# Fitting a nanobody to a helical patch on a CoA-binding domain

How does a binder grip a surface that mixes greasy side chains, small residues and charges? The site on this CoA-binding domain-containing protein from Gemmatimonadota spans two helices and their neighbouring loops. Its leucines and isoleucines invite nonpolar cover, while its lysine and glutamate need water or a polar partner.

Target sequence: MILDSGTITIIKEARTIAVVGCSPKSYRDSNSVARYLLEQGYGVLPINPKHDMILGVRSYPDLPTAREAEGPIAIVDIFRSSEKVLPHVKEAIEIGARLIWMQMGVAHDEAALLARSAGITVVMDRCLRIQHKELRRQRLL

Starting nanobody: DVQLQESGGGLVQAGGSLRLSCAASGSVLDLDLMGWWRQAPGKEREFVARIIKSGVIMLADSVKGRFTISIDSAENTLALQMNRLKPEDTAVYYCFAYREKLYWGQGTQVTVSS

Backbone model:
């Protein structure tokens, strides 16, 4: 799927990305994608209630706590199973996120409809790292 | 179920102001999210503004600095104050709300003449 220009603009301008369901285990996609985003210069906020630190940065138990501690979060990148997505989408709306990204294998139509009605851009069932690399290759970032 | 009724639309000259209201069948303070979308003739619906229960507001870039969204608890309504109106603001304005599911109003016409 080709990302629209509005989505590209949000990715280009974002300073901080929350990674929901970020694992401390380096072999997990959530860890490797978060590492990639750090390497690209984003502030990355792991959201995982079981850990205080992931990838050398502070991890938070939920999005409101991360927002309170670290300020605005433009992108919420979700690595949770589809049936667990809706609460995180509601939190993303609460904190004022501009883009919700549901990773490969993650989709929830009702949550997407809710977020979009609240003015938030939603991408489902795509890898943010893969798409970001492609945008850089095309010189759109 | 939540029923929504818009009012306050009409014809106004460019540069003018209008205030839209959206009445809800239950208390607006019990809704998790309320807001406005609009649809100009021949165009897709576009987001205008929303406010969540905590008071956090988001406005579309095209209306920032001109539109204000608020809850009027005394009237039990959601309000959209529209200032410095432009012809491109001409549209049907739809109120929406969320509590467990999305609810939409029937829309109110706003027409801005040049």
């Amino acid at each position: 799927m080709i990302l629209d220009s509005g989505t590209i603009t949000i990715i280009k301008e974002a300073r901080t990305i929350a990674v929901v369901g970020c694992s401390p285990k380096s072999y997990r996609d959530s860890n490797s994608v978060a590492r990639y985003l750090l390497e690209q210069g984003y502030g990355v906020l792991p959201i995982n209630p079981k850990h205080d630190m992931i990838l050398g940065v502070r991890s938070y138990p939920d999005l409101p706590t991360a927002r309170e501690a670290e300020g605005p979060i433009a992108i919420v990148d979700i690595f949770r199973s589809s049936e667990k997505v809706l609460p995180h989408v509601k939190e993303a709306i609460e904190i004022g996120a501009r883009l919700i990204w549901m990773q490969m294998g993650v989709a929830h139509d009702e949550a997407a409809l809710l977020a979009r009605s609240a003015g938030i851009t939603v991408v489902m069932d795509r890898c943010l790292r893969i798409q970001h690399k492609e945008l850089r290759r095309q010189r759109l970032l | 179920d939540v029923q929504l009724q818009e009012s306050g639309g009409g014809l106004v000259q460019a540069g003018g102001s209008l205030r839209l209201s959206c009445a809800a069948s239950g208390s607006v303070l019990d809704l998790d999210l309320m807001g406005w979308w609009r649809q100009a003739p021949g165009k897709e619906r576009e987001f205008v503004a929303r406010i969540i229960k905590s008071g956090v507001i988001m406005l579309a870039d095209s209306v920032k600095g001109r539109f204000t969204i608020s809850i009027d608890s005394a009237e039990n309504t959601l309000a959209l104050q529209m200032n410095r109106l432009k012809p491109e603001d001409t549209a049907v304005y739809y109120c929406f709300a969320y509590r467990e599911k999305l609810y939409w109003g029937q829309g109110t016409q706003v027409t801005v003449s040049s």

Residues are numbered sequentially along each chain, without an antibody numbering scheme. All structures and binding effects here are computed, not measured, and may be mistaken. Each mutant carries one substitution and is compared with the baseline, the best design up to that point.

## CDR2 and CDR3

What follows from changing Met58 to Asp, where CDR2 rests against the target's Gly96 and Gly119? The result is a predicted loss. Asp58 forms a salt bridge with target Arg98, but the pose shifts. The binder's Leu33 and Phe47 leave target Ala118, its Arg50 trades the backbone of Ile93 for that of Ala97, and its Asp32 comes close to the like-charged Glu94. The new bridge apparently cannot pay for this rearrangement.

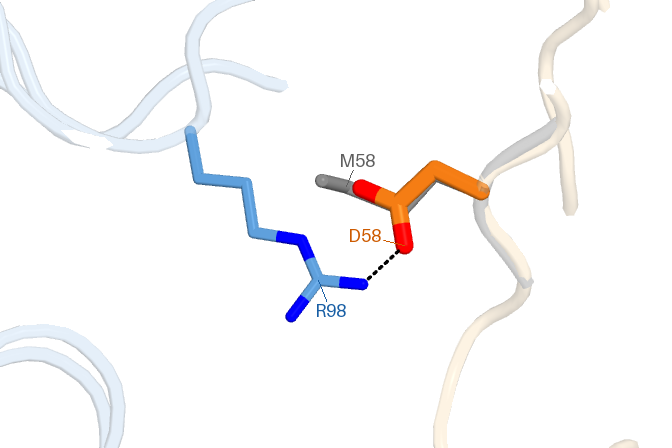
Met58 to Asp near target Arg98, with the old binder laid onto the new pose, the old side chain gray, the new one orange and the target's residues blue. Throughout, dashed lines are the polar contacts of just the one model drawn; the description keeps to bonds found in a majority of the models.

What about Tyr98 to Val, in CDR3, where the ring lies against the target's Lys90 and Leu114? A large loss is predicted, and no reliable pose emerges. Valine probably lacks the reach to cover both the leucine and the hydrocarbon stem of the lysine.

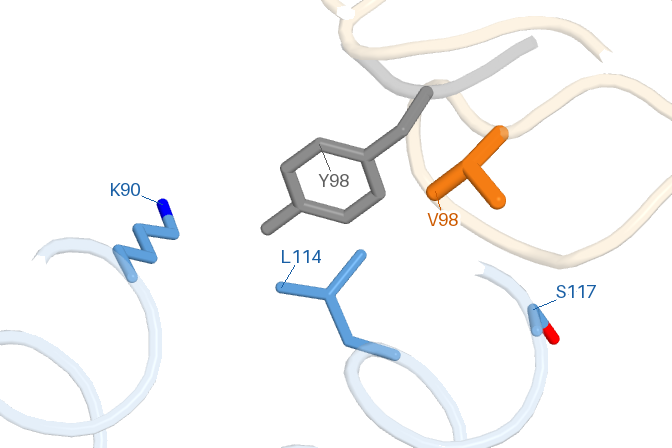
Tyr98 to Val, with target Lys90, Leu114 and Ser117.

How does Val56 to Ala fare, at a CDR2 position that only grazes target Glu94? It brings a predicted gain and joins the baseline. Ala56 makes no lasting contact in this mutant, so the contacts do not explain the improvement.

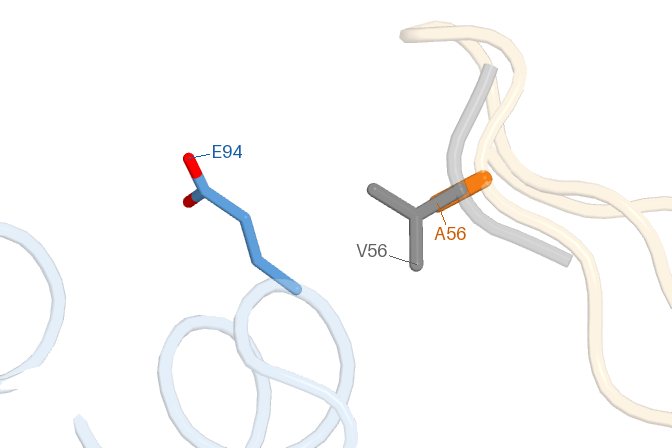
Val56 to Ala beside target Glu94.

And Glu100 to Tyr, where CDR3 just brushes target Glu110? This mutant shows a predicted loss. The tyrosine also only brushes Glu110, so the ring finds no new surface to cover, and the cause of the loss is unclear.

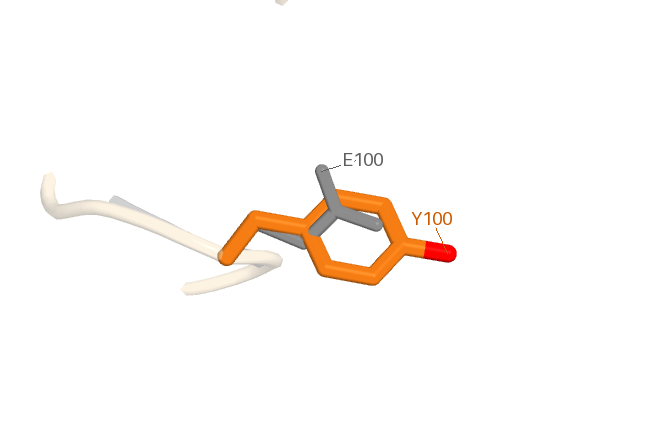
Glu100 to Tyr, with no target residue near enough to draw.

## CDR3 at the Leu113 helix

The binder's Leu102 sits against the target's Leu113 and Ser117, so what does Leu102 to Phe do? It gives a large predicted loss, with no dependable placement of the binder. Both residues are hydrophobic, which suggests that shape matters here.

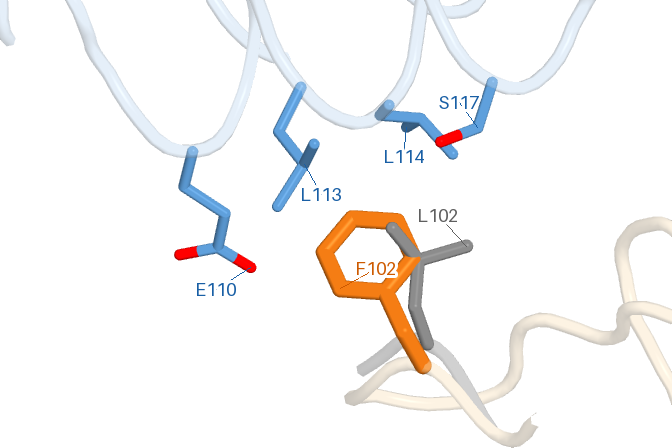
Leu102 to Phe, with target Glu110, Leu113, Leu114 and Ser117.

How does Leu102 to Tyr compare with leucine against those same two residues? The predicted loss is again large, and the pose is uncertain. A hydroxyl offers hydrogen bonding, but the flat ring carrying it may sit poorly where a branched chain fits.

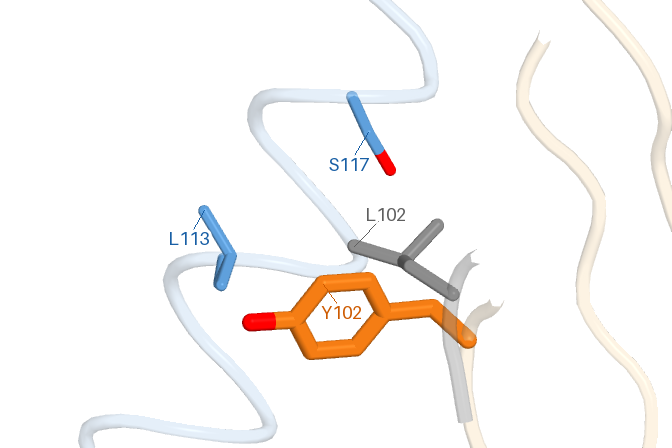
Leu102 to Tyr, with target Leu113 and Ser117.

What happens with Leu102 to Trp, which brings the largest side chain to that contact? Another large loss is predicted, without a trustworthy pose. Extra nonpolar area seems to be no replacement for leucine's fit.

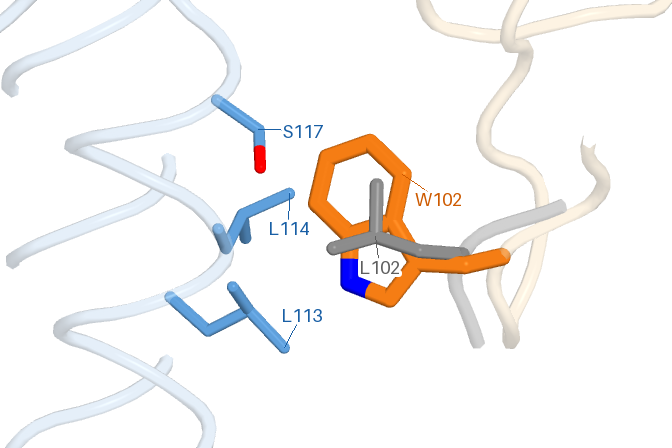
Leu102 to Trp, with target Leu113, Leu114 and Ser117.

## CDR1

What comes of Asp32 to Glu, at a binder position with no stable target contact? A predicted gain results, and Glu32 stays in the baseline alongside Ala56. It forms a salt bridge with target Lys90, probably because one extra methylene brings the charge within reach. Elsewhere, the binder's Asp61 pairs with target Arg98.

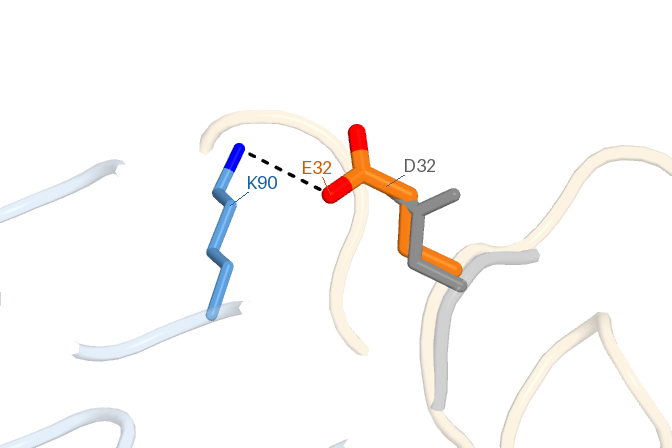
Asp32 to Glu beside target Lys90.

Next door, what is the effect of Leu33 to Ile, where the leucine touches target Ala118? The swap produces a predicted loss. Ile33 lies against the target's Ile93 and Leu114 instead. Moving the branch toward the backbone redirects the side chain, and contact with the alanine may be the more valuable arrangement.

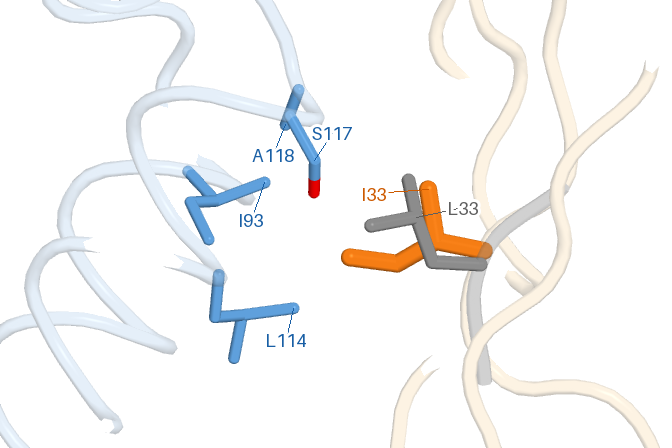
Leu33 to Ile, with target Ile93, Leu114, Ser117 and Ala118.

## CDR3 along Ser117, Leu114 and Lys90

How does Phe96 to His play out, given that this binder ring presses on target Ser117? The outcome is a predicted loss. His96 keeps the contact and adds a hydrogen bond to the serine's backbone, while the bridge from binder Asp61 to target Arg98 disappears. Shielding a more polar ring from water may cost more than the new bond returns.

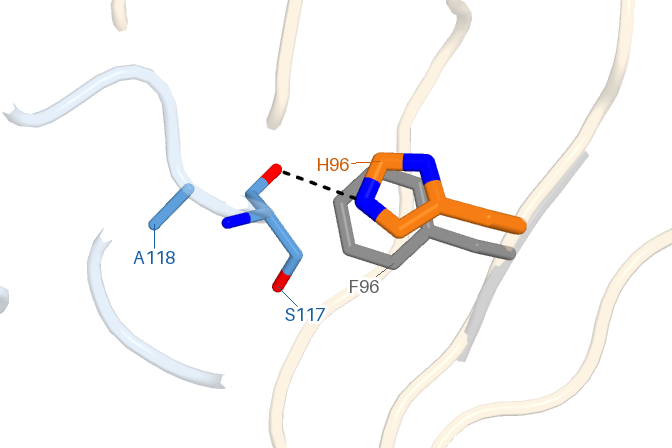
Phe96 to His, with target Ser117 and Ala118.

What does Tyr98 to Ser do where the binder meets the target's Lys90 and Leu114? It causes a large predicted loss and leaves the pose unresolved. Serine keeps a hydroxyl, but has neither the ring's surface nor its length.

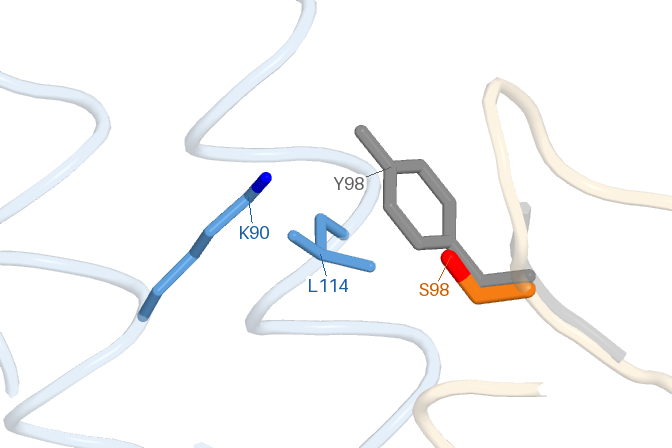
Tyr98 to Ser, with target Lys90 and Leu114.

And Tyr98 to Ile, which offers that pair a branched hydrocarbon? Here too the predicted loss is large, with no convincing pose. Hydrophobicity alone appears insufficient without tyrosine's broad face and reach.

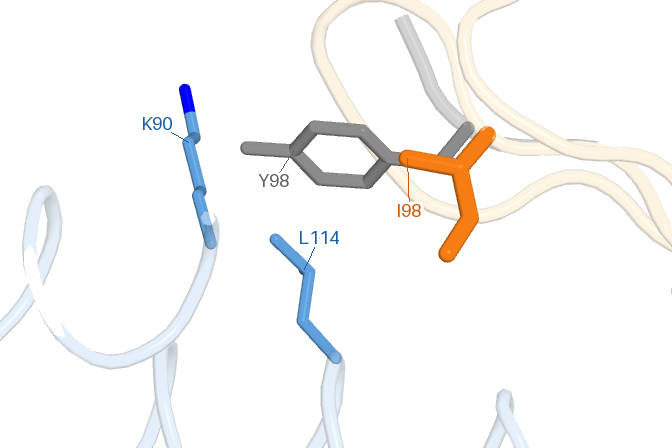
Tyr98 to Ile, with target Lys90 and Leu114.

Back at the target's Leu113 and Ser117, how does the binder respond to Leu102 to Ser? The mutant suffers a large predicted loss. Ser102 scarcely reaches Leu113 and loses Ser117. Together with the aromatic mutants, this suggests a need for a medium-sized aliphatic side chain.

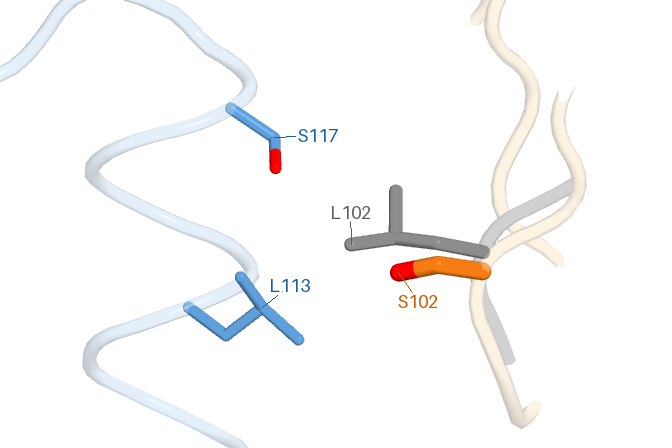
Leu102 to Ser, with target Leu113 and Ser117.

What follows Tyr98 to Gly, which removes the side chain facing target Lys90 and Leu114? A large predicted loss follows, and the binder cannot be placed with confidence. Like valine, serine and isoleucine, glycine presumably leaves uncovered what the ring spans, and it may also loosen the backbone.

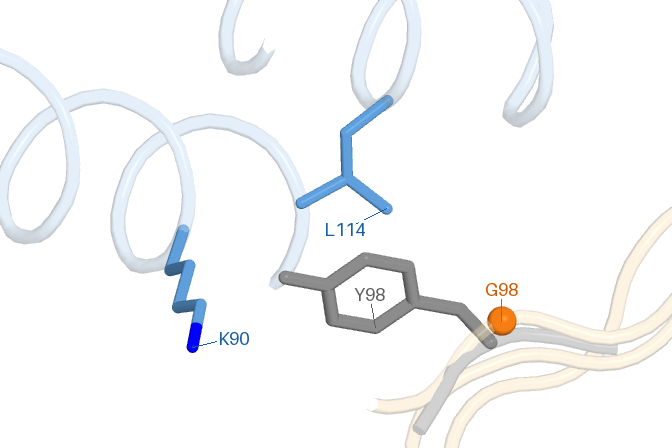
Tyr98 to Gly, with target Lys90 and Leu114.

How does Leu102 to Phe behave at target Leu113 and Ser117 now that the baseline includes Glu32? It remains a large predicted loss. This time there is a pose, with Phe102 against Leu113, Leu114 and Ser117. The binder's Met58 gains target Gly119 and its Tyr98 hydrogen-bonds to Glu110, while its Asp61 loses Arg98. These contacts do not account for so large a loss, though a poorly fitting ring remains plausible.

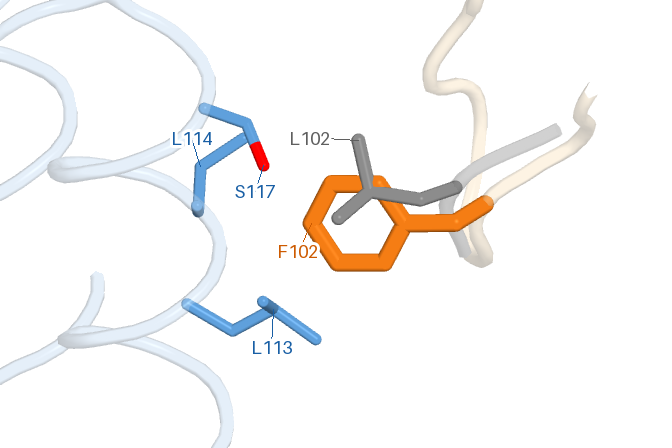
Leu102 to Phe, with target Leu113, Leu114 and Ser117.

## CDR2 around Glu94 and the target backbone

What does Ile52 to Thr change, where the binder's isoleucine leans on target Glu94? It yields a predicted gain and is carried forward. Thr52 hydrogen-bonds to Glu94, and the binder's Ser54 now does so too. Threonine keeps the branched shape while offering a hydroxyl, which likely suits a carboxylate better than hydrocarbon does.

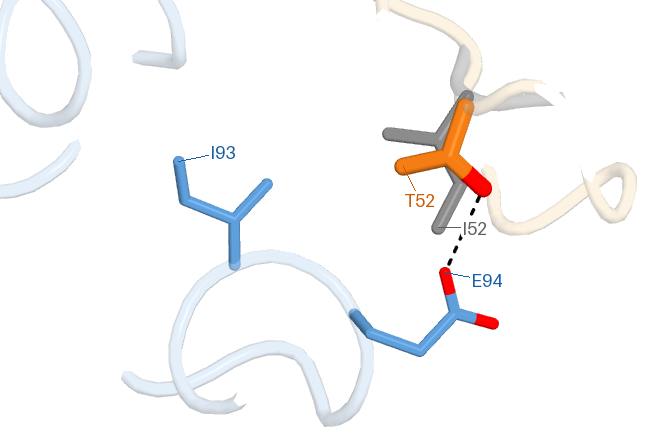
Ile52 to Thr, with target Ile93 and Glu94.

What about Arg50 to Ser, when this binder arginine lies on target Ala118 and hydrogen-bonds to the backbones of both Ile93 and Ala118? The prediction is a loss. Ser50 keeps only the bond to Ala118. Arginine's length and multiple donors probably let it link the two helix ends, which serine cannot span.

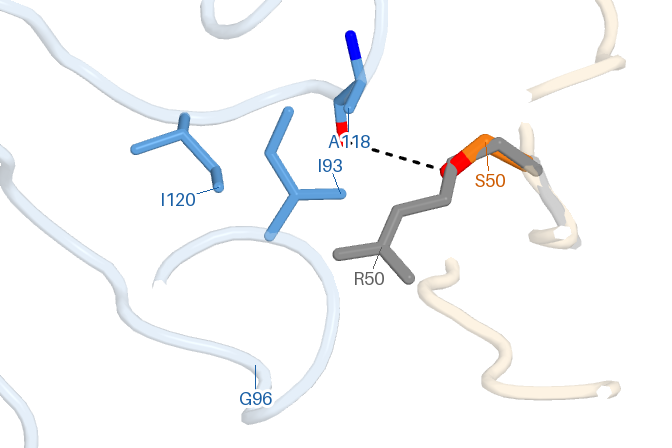
Arg50 to Ser, with target Ile93, Gly96, Ala118 and Ile120.

## What this target asks of a binder

The best design combines Val56 to Ala, Asp32 to Glu and Ile52 to Thr. It shows a large predicted gain over the start and has a confidently modelled interface, in which Ala56 now rests against target Glu94.

Final nanobody: DVQLQESGGGLVQAGGSLRLSCAASGSVLDLELMGWWRQAPGKEREFVARITKSGAIMLADSVKGRFTISIDSAENTLALQMNRLKPEDTAVYYCFAYREKLYWGQGTQVTVSS

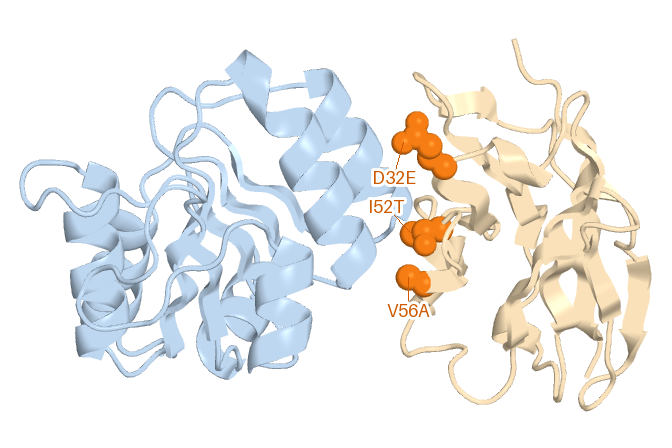
The whole final complex, with the target pale blue, the binder pale orange and the side chains that differ from the start as orange spheres.

The predictions favor a closely fitted, largely nonpolar centre. The binder's Tyr98 over target Lys90 and Leu114, and its Leu102 against Leu113 and Ser117, are the most sensitive positions tested. The first seems to need a broad ring, although no other aromatic is tried, and the second a side chain of leucine's size and shape. Binder Phe96 at Ser117, Leu33 at Ala118 and Met58 at Gly96 each outperform the one alternative tested. The framework's Trp37 and Phe47, both left unchanged, add contacts along target residues 117 to 119.

Around that centre, the predictions favor polar groups with the right reach: binder Glu32 for target Lys90, the hydroxyls of Thr52 and Ser54 for Glu94, and Arg50 for the backbone, with a small residue at 56. They argue against shrinking Tyr98, putting a ring or a small polar residue at 102, placing tyrosine at 100, and adding a salt bridge or hydrogen bond at the expense of existing nonpolar packing.